The target is a Myb-like domain-containing protein from Coriobacteriales, possibly just one domain of it.

Target sequence: MSAPRLGGTRPWSPEEDAALYEHYRKHGPSWPGWLAAGVDRTPGAISRRACLIGAAERRGDRWRPEEDEALRRLLGLLAERMARPPVTVAARIRELAARDAASRGDA

Starting minibinder sequence: MTPSEVESNRDYLAILERLLRASRSPLRRAYLERAIRIIRRMLRRVENGEELSQAEQDRANMDAHDAVRAYRAAPA

Here is the predicted structure of the unmutated complex.
Amino acid sequence: MSAPRLGGTRPWSPEEDAALYEHYRKHGPSWPGWLAAGVDRTPGAISRRACLIGAAERRGDRWRPEEDEALRRLLGLLAERMARPPVTVAARIRELAARDAASRGDA
Amino acid sequence: MTPSEVESNRDYLAILERLLRASRSPLRRAYLERAIRIIRRMLRRVENGEELSQAEQDRANMDAHDAVRAYRAAPA
């Protein structure tokens, strides 16, 4: 109610959002099953909504050991290049990510 | 068709089959049966070792989509 729809677009229902959470990461925006799943939207609209509500993100997934190892190595390289402790660089990265997330949420 | 695309179409088929089991309208059932027939045929061709062109896949998906749209528009 507090924000008008742009260009007369119809609002996304909770059922449509649930279908995105269920299917988006596996099938992507161009899956032919979207209409049968109750989502009568273009692939572009599906992609934009999925990103907005977080359905595109790997949420709750366990980090693989290879990913942990890569992050540690890259953090060390960054810290060395910046002549800063790794913990300080990590804290700054966390802060910047939070700022970026807040900026996307304002849009 | 890639293995990922096969899996995606199997999930699609599962949804269509669930909708068919829940539908009592003969017209709605007919549209769902048409969509199911199209997707099953496409999957069976791949299972039999056929290579489907992108044009063939696009045509099948369009026809199935049209049937699903008709299903949604038909009276319950």
């Amino acid at each position: 109610m507090s924000a008008p729809r742009l260009g007369g677009t119809r609002p996304w229902s909770p059922e449509e959002d649930a279908a995105l959470y269920e299917h988006y990461r596996k099938h992507g925006p161009s899956w032919p099953g979207w209409l049968a799943a109750g989502v009568d939207r273009t692939p572009g609209a599906i992609s934009r909504r999925a990103c907005l509500i977080g359905a595109a993100e790997r949420r709750g997934d366990r980090w693989r050991p290879e990913e942990d190892e890569a992050l540690r190595r890259l953090l060390g390289l960054l810290a060395e290049r910046m002549a800063r402790p790794p913990v300080t660089v990590a804290a700054r990265i966390r802060e910047l990510a939070a700022r970026d997330a807040a900026s996307r949420g304002d849009a | 068709m890639t293995p990922s695309e096969v899996e995606s179409n199997r999930d699609y088929l599962a949804i269509l089959e669930r909708l068919l089991r829940a539908s009592r309208s003969p017209l709605r059932r007919a549209y769902l049966e048409r969509a199911i027939r199209i997707i099953r045929r496409m999957l069976r061709r791949v299972e039999n070792g056929e290579e489907l062109s992108q044009a063939e896949q696009d045509r099948a998906n369009m026809d199935a989509h049209d049937a699903v749209r008709a299903y949604r528009a038909a009276p319950a």

Nothing here was measured: all structures and effects on binding are a model's predictions.

## Mutant 1: Arg72→Ile

Arg72, in the binder's third helix, rests against target Leu35. Replacing it with isoleucine is strongly disfavored by the calculation.

Ile72 still reaches Leu35, but the binder shifts its position. Arginine may offer more than a nonpolar surface, perhaps a positive charge that suits nearby target Asp40, although the two form no salt bridge.

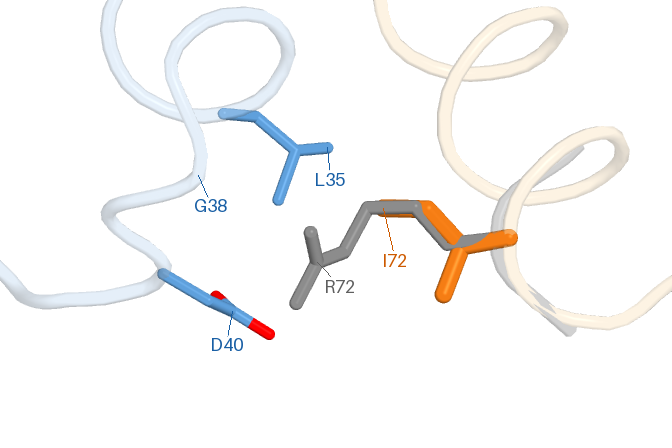
Arg72→Ile beside target Leu35, Gly38 and Asp40, with the old side chain gray, the new one orange and the target's residues blue. Throughout, dashed lines are the polar contacts of just the one model drawn; a bond that most other predictions lack is treated as absent in the text.

## Mutant 2: Tyr12→Arg + Leu16→Met

Both positions lie in the binder's first helix. Tyr12 covers target Trp31, Pro32, Gly33 and Ala36, while Leu16 only grazes Ala36. Predicted binding is much weaker for the mutant.

The model finds no reliable placement for it. Trading a broad aromatic ring for a flexible, charged chain probably suits this nonpolar patch poorly, though Met16 may share the blame.

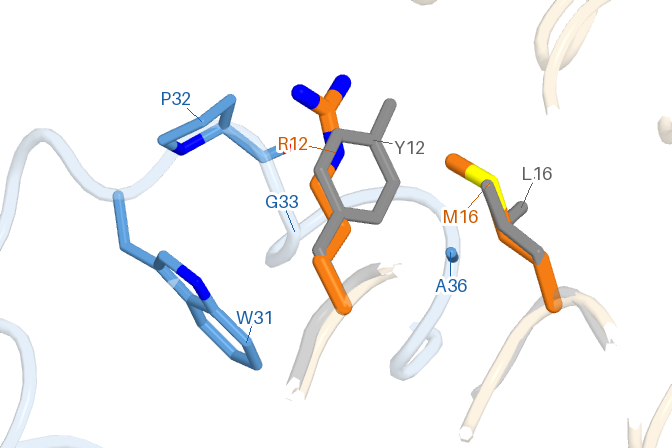
Tyr12→Arg + Leu16→Met, overlaid on the earlier design's pose, with target Trp31, Pro32, Gly33 and Ala36.

## Mutant 3: Leu16→Ile

Here Leu16, with its faint contact to target Ala36, changes alone. The modelled interaction gets weaker.

Ile16 touches Ala36 just as lightly, so the contacts do not explain the loss. Leucine's shape may fit the binder's own fold better.

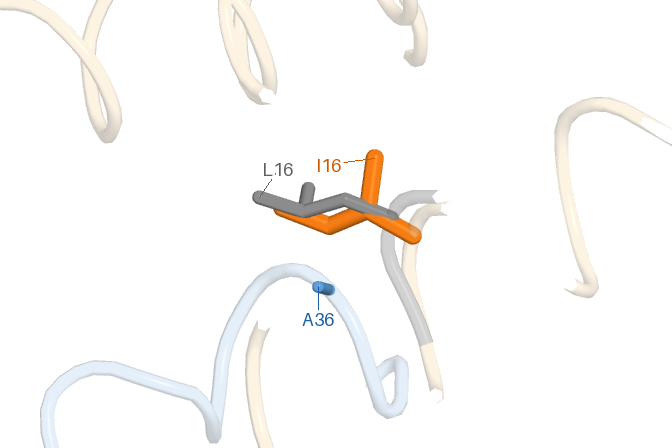
Leu16→Ile next to target Ala36.

## Mutant 4: Glu7→Ala + Val68→Ile

Glu7, in the first helix, lies against target Lys26 and forms a salt bridge with it. Val68, in the third, sits on target Leu35 and Ala36. Together, the substitutions are predicted to be very damaging.

Ala7 has no lasting contact with the target, whereas Ile68 keeps both of valine's partners. The lost charge pair is the visible suspect, but crowding by isoleucine cannot be excluded.

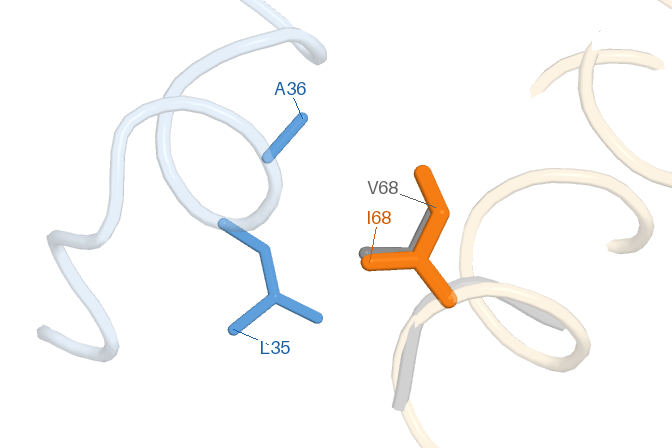
Val68→Ile with target Leu35 and Ala36.

## Mutant 5: Ser8→Arg + Leu19→Gly

In the first helix, Ser8 hydrogen-bonds to target His27 and makes a backbone hydrogen bond with target Trp31. Leu19 leans on target Ala36. This pair is computed to be unfavorable.

Arg8 keeps the backbone bond and lies across His27 and Trp31, but no longer hydrogen-bonds to the histidine. Gly19 loses hold of Ala36. Glycine also tends to loosen helices, so it could account for the decline, though the two effects are not separated.

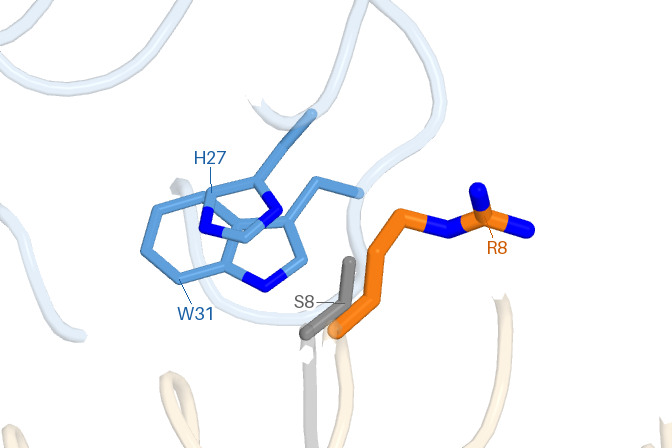
Ser8→Arg with target His27 and Trp31.

## Mutant 6: Arg72→Met

Methionine is long and flexible, like the binder arginine that rests on target Leu35, but uncharged. With it, the modelled interaction becomes far weaker.

No dependable binding arrangement emerges. Since isoleucine also fares badly here, hydrophobic contact alone appears insufficient, and charge may be the missing ingredient.

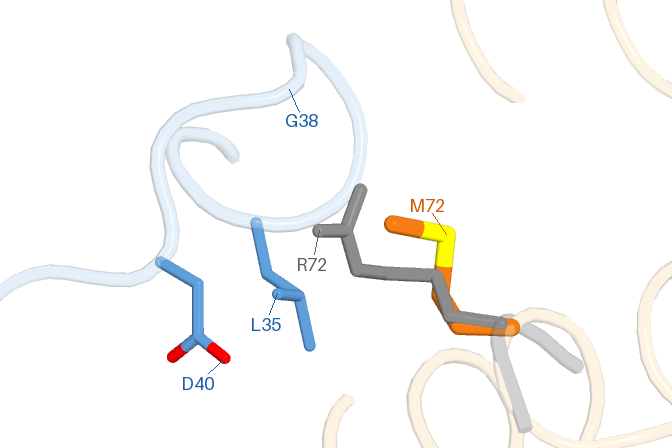
Arg72→Met near target Leu35, Gly38 and Asp40.

## Mutant 7: Asp11→Arg + Leu19→Phe

Asp11, in the first helix, forms a salt bridge with target Lys26 and both touches and hydrogen-bonds to target His27. Leu19 meets target Ala36. The calculation heavily disfavors this mutant.

Its position on the target becomes uncertain. Arg11 would put a positive charge beside Lys26, plausibly turning attraction into repulsion, and the bulk of Phe19 may add to the problem.

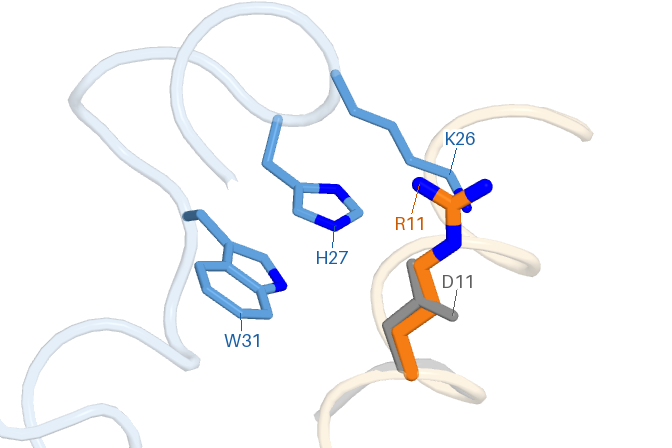
Asp11→Arg, overlaid on the earlier design's pose, with target Lys26, His27 and Trp31.

## Mutant 8: Ser8→Ala

This substitution removes the hydroxyl from Ser8, which hydrogen-bonds to target His27 and, through a backbone bond, to Trp31. It is predicted to be advantageous, and the mutant becomes the best design so far.

Ala8 retains the bond to Trp31 and gives up the one to His27. Alanine's strong preference for helices may outweigh that loss, especially as binder Asp11 already engages His27. An exposed hydrogen bond is often worth little, because water competes for both partners. Later mutants build on Ala8.

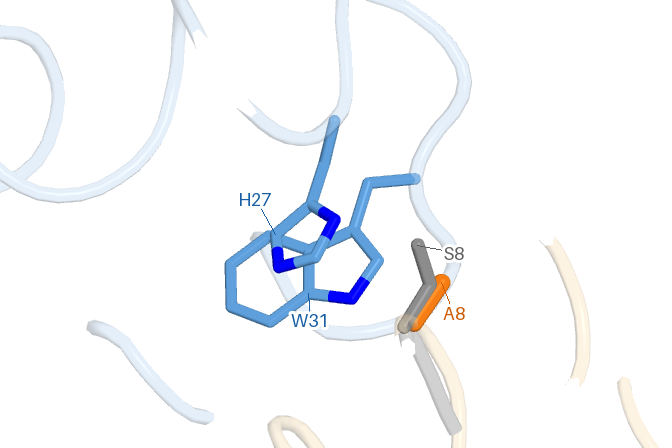
Ser8→Ala with target His27 and Trp31.

## Mutant 9: Tyr12→Phe + Arg72→Lys

In the Ala8 design, Tyr12 covers target Pro32, Gly33 and Ala36, and Arg72 still rests on target Leu35. The two substitutions are predicted to be tolerated, with essentially no change, and neither is carried forward.

Phe12 and Lys72 reproduce those contacts. Unless opposing effects cancel, the ring matters more than the hydroxyl at position 12, and another long, positive side chain can serve at 72.

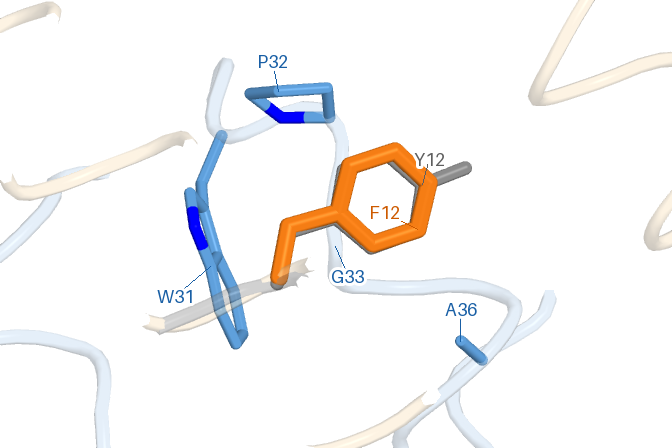
Tyr12→Phe with target Trp31, Pro32, Gly33 and Ala36.

## Mutant 10: Leu19→Met + Asn61→Asp

Leu19 contacts target Ala36, and Asn61, in the third helix, now only brushes target Pro32. Predicted binding falls well below that of the best design so far.

The new residues make the same contacts, leaving no evident cause. A negative charge beside the nonpolar proline could be costly, as could methionine's greater flexibility.

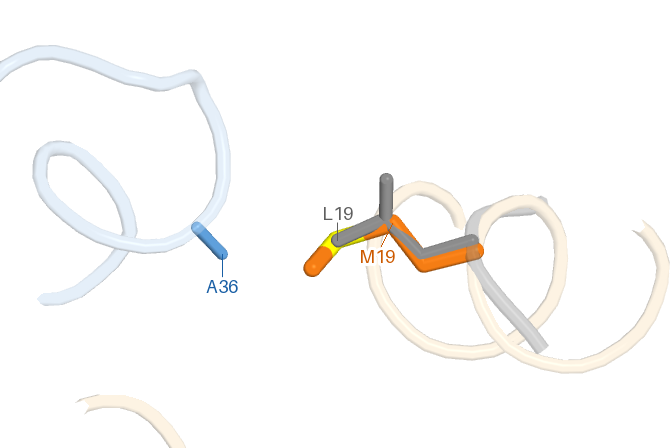
Leu19→Met next to target Ala36.

## Mutant 11: Leu16→Asn

A polar side chain replaces Leu16, which scarcely reaches target Ala36. The change is disfavored by the calculation.

Asn16 keeps that marginal contact. Both asparagine and isoleucine form helices less readily than leucine, which hints that this position works by supporting the binder's structure.

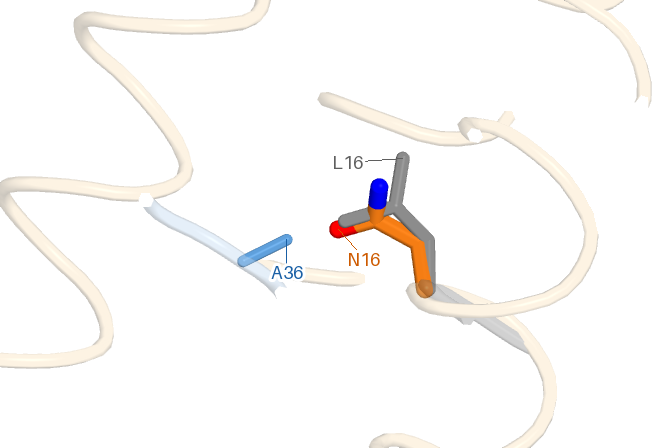
Leu16→Asn next to target Ala36.

## Mutant 12: Arg69→Glu + Arg72→Asn

Both third-helix arginines lie against target Leu35, and Arg69 also forms a salt bridge with target Asp40. Exchanging them is computed to be highly unfavorable.

Glu69 stays on Leu35 but loses the bridge, and the shorter Asn72 hardly reaches the leucine. Removing two positive charges and adding a negative one near Asp40 is a likely cause, though each substitution's share is unknown.

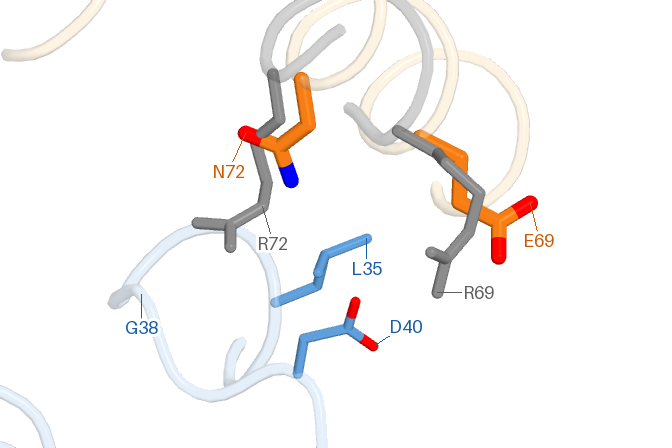
Arg69→Glu + Arg72→Asn with target Leu35, Gly38 and Asp40.

## Mutant 13: Ala8→Ser + Asn61→Ile

Ala8 has only its backbone hydrogen bond with target Trp31, and Asn61 skims target Pro32. The modelled interaction stays about level, so the best design so far is unchanged.

Ser8 regains the hydrogen bond to target His27, and Ile61 settles against Pro32. Because serine alone is less favorable than alanine, the tie suggests that a hydrophobic residue at 61 makes up the difference.

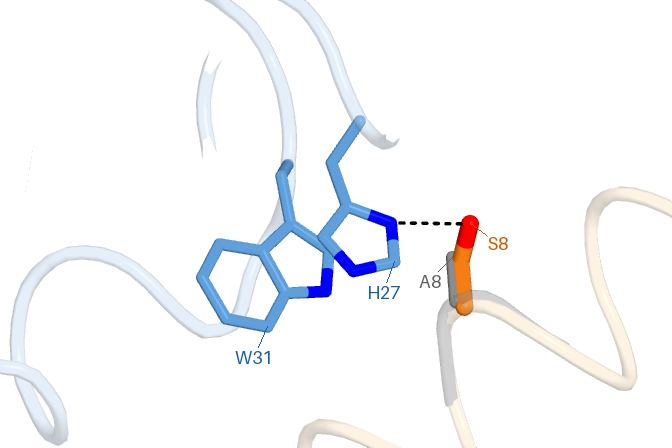
Ala8→Ser with target His27 and Trp31.

## Mutant 14: Leu16→Tyr + Val68→Leu

Leu16 sits at the fringe of target Ala36, while Val68 contacts both Ala36 and Leu35. Enlarging the two binder residues makes predicted binding far weaker.

The model cannot place this mutant with confidence. The larger side chains may crowd the surface around Ala36 or disturb the binder's fold, and either could be responsible.

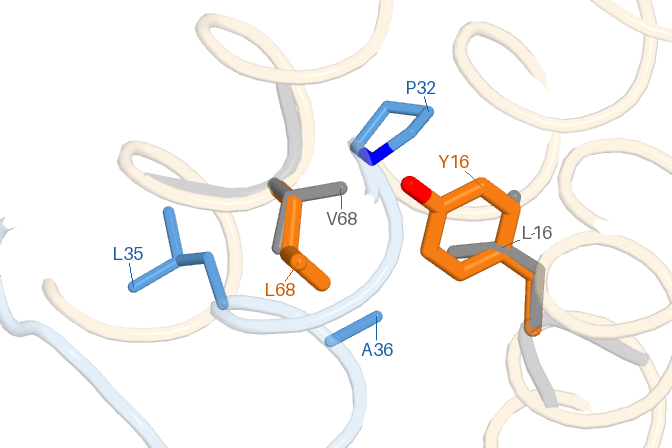
Leu16→Tyr + Val68→Leu, overlaid on the earlier design's pose, with target Pro32, Leu35 and Ala36.

## Mutant 15: Tyr12→Ala + His65→Tyr

Tyr12 spans target Pro32, Gly33 and Ala36, and His65, in the third helix, touches target Leu35. The combination is predicted to be severely damaging.

No well-defined complex results. Alanine is probably too small to cover the patch, echoing the loss of the ring in mutant 2. The effect of Tyr65 itself remains unknown.

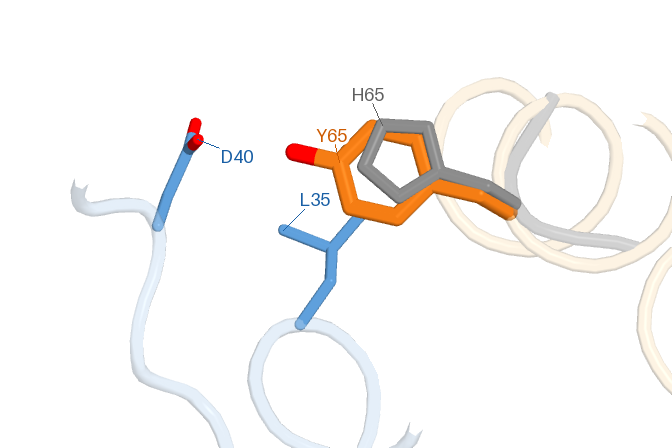
His65→Tyr, overlaid on the earlier design's pose, with target Leu35 and Asp40.

## Mutant 16: Val68→Trp

The largest side chain takes the place of Val68, which nestles against target Leu35 and Ala36. The calculation strongly disfavors it.

The binder no longer has a convincing placement, probably because the ring cannot fit in valine's space. Limited room would also be consistent with the mutants containing Ile68 and Leu68, although each had a second substitution.

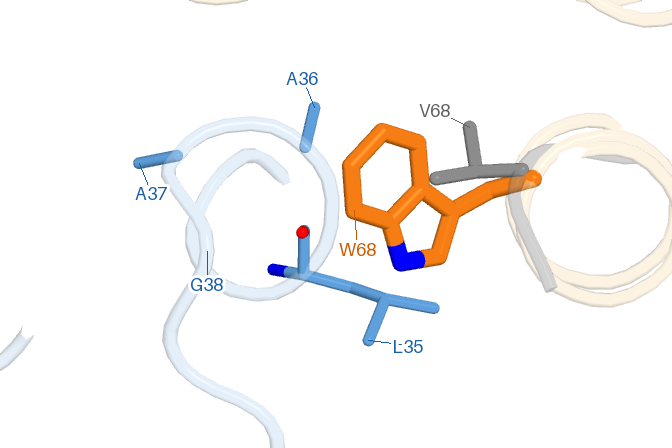
Val68→Trp, overlaid on the earlier design's pose, with target Leu35, Ala36, Ala37 and Gly38.

## Mutant 17: Asn61→Leu + His65→Arg

Asn61 makes only slight contact with target Pro32, and His65 lies on target Leu35. Predicted binding is stronger, making this the best design so far.

Leu61 packs against Pro32, while Arg65 only grazes Leu35. Nonpolar contact with the proline is a plausible source of the gain, in line with Ile61 in mutant 13. Arg65 might also help by adding positive charge near target Asp40, though it forms no salt bridge. Neither substitution is tested alone.

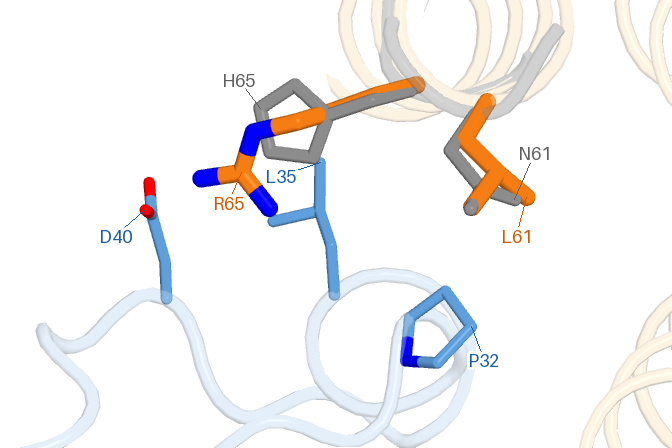
Asn61→Leu + His65→Arg with target Pro32, Leu35 and Asp40.

## What this target wants from a binder

The best design overall carries Ser8→Ala + Asn61→Leu + His65→Arg. Its interface is modelled with confidence, and its predicted binding is much stronger than that of the starting design.

Final sequence: MTPSEVEANRDYLAILERLLRASRSPLRRAYLERAIRIIRRMLRRVENGEELSQAEQDRALMDARDAVRAYRAAPA

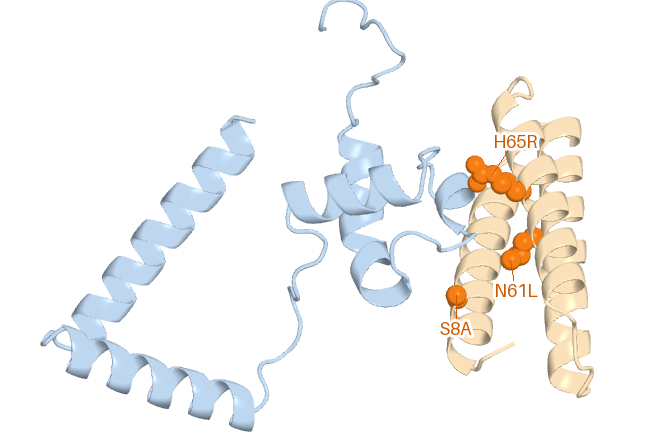
The whole final complex, with the target pale blue, the binder pale orange and the side chains that differ from the start as orange spheres.

The predictions favor a nonpolar center with complementary charges on either side. In the center, the binder needs an aromatic ring at 12 over target Pro32, Gly33 and Ala36, and a compact valine at 68 against target Leu35 and Ala36. Binder Ile15, never varied, covers target Trp31, Ala36 and Ala37, and Leu19 adds contact with Ala36. A hydrophobic residue at 61 appears to suit target Pro32, with leucine there accompanied by Arg65. Alanine is preferred to serine at 8, and leucine is best kept at 16 despite its minimal contact.

On one flank, the binder's acidic Glu7 and Asp11 pair with target Lys26, and Asp11 also bonds to His27. On the other, binder Arg69 pairs with target Asp40, and position 72 seems to need a long, positive side chain lying on Leu35.

The calculations argue against uncharged residues at 72 and a bulky one at 68. Less certainly, because the evidence comes from paired substitutions, they also argue against losing the ring at 12, replacing Leu19, or removing or reversing the charges at 7, 11 and 69.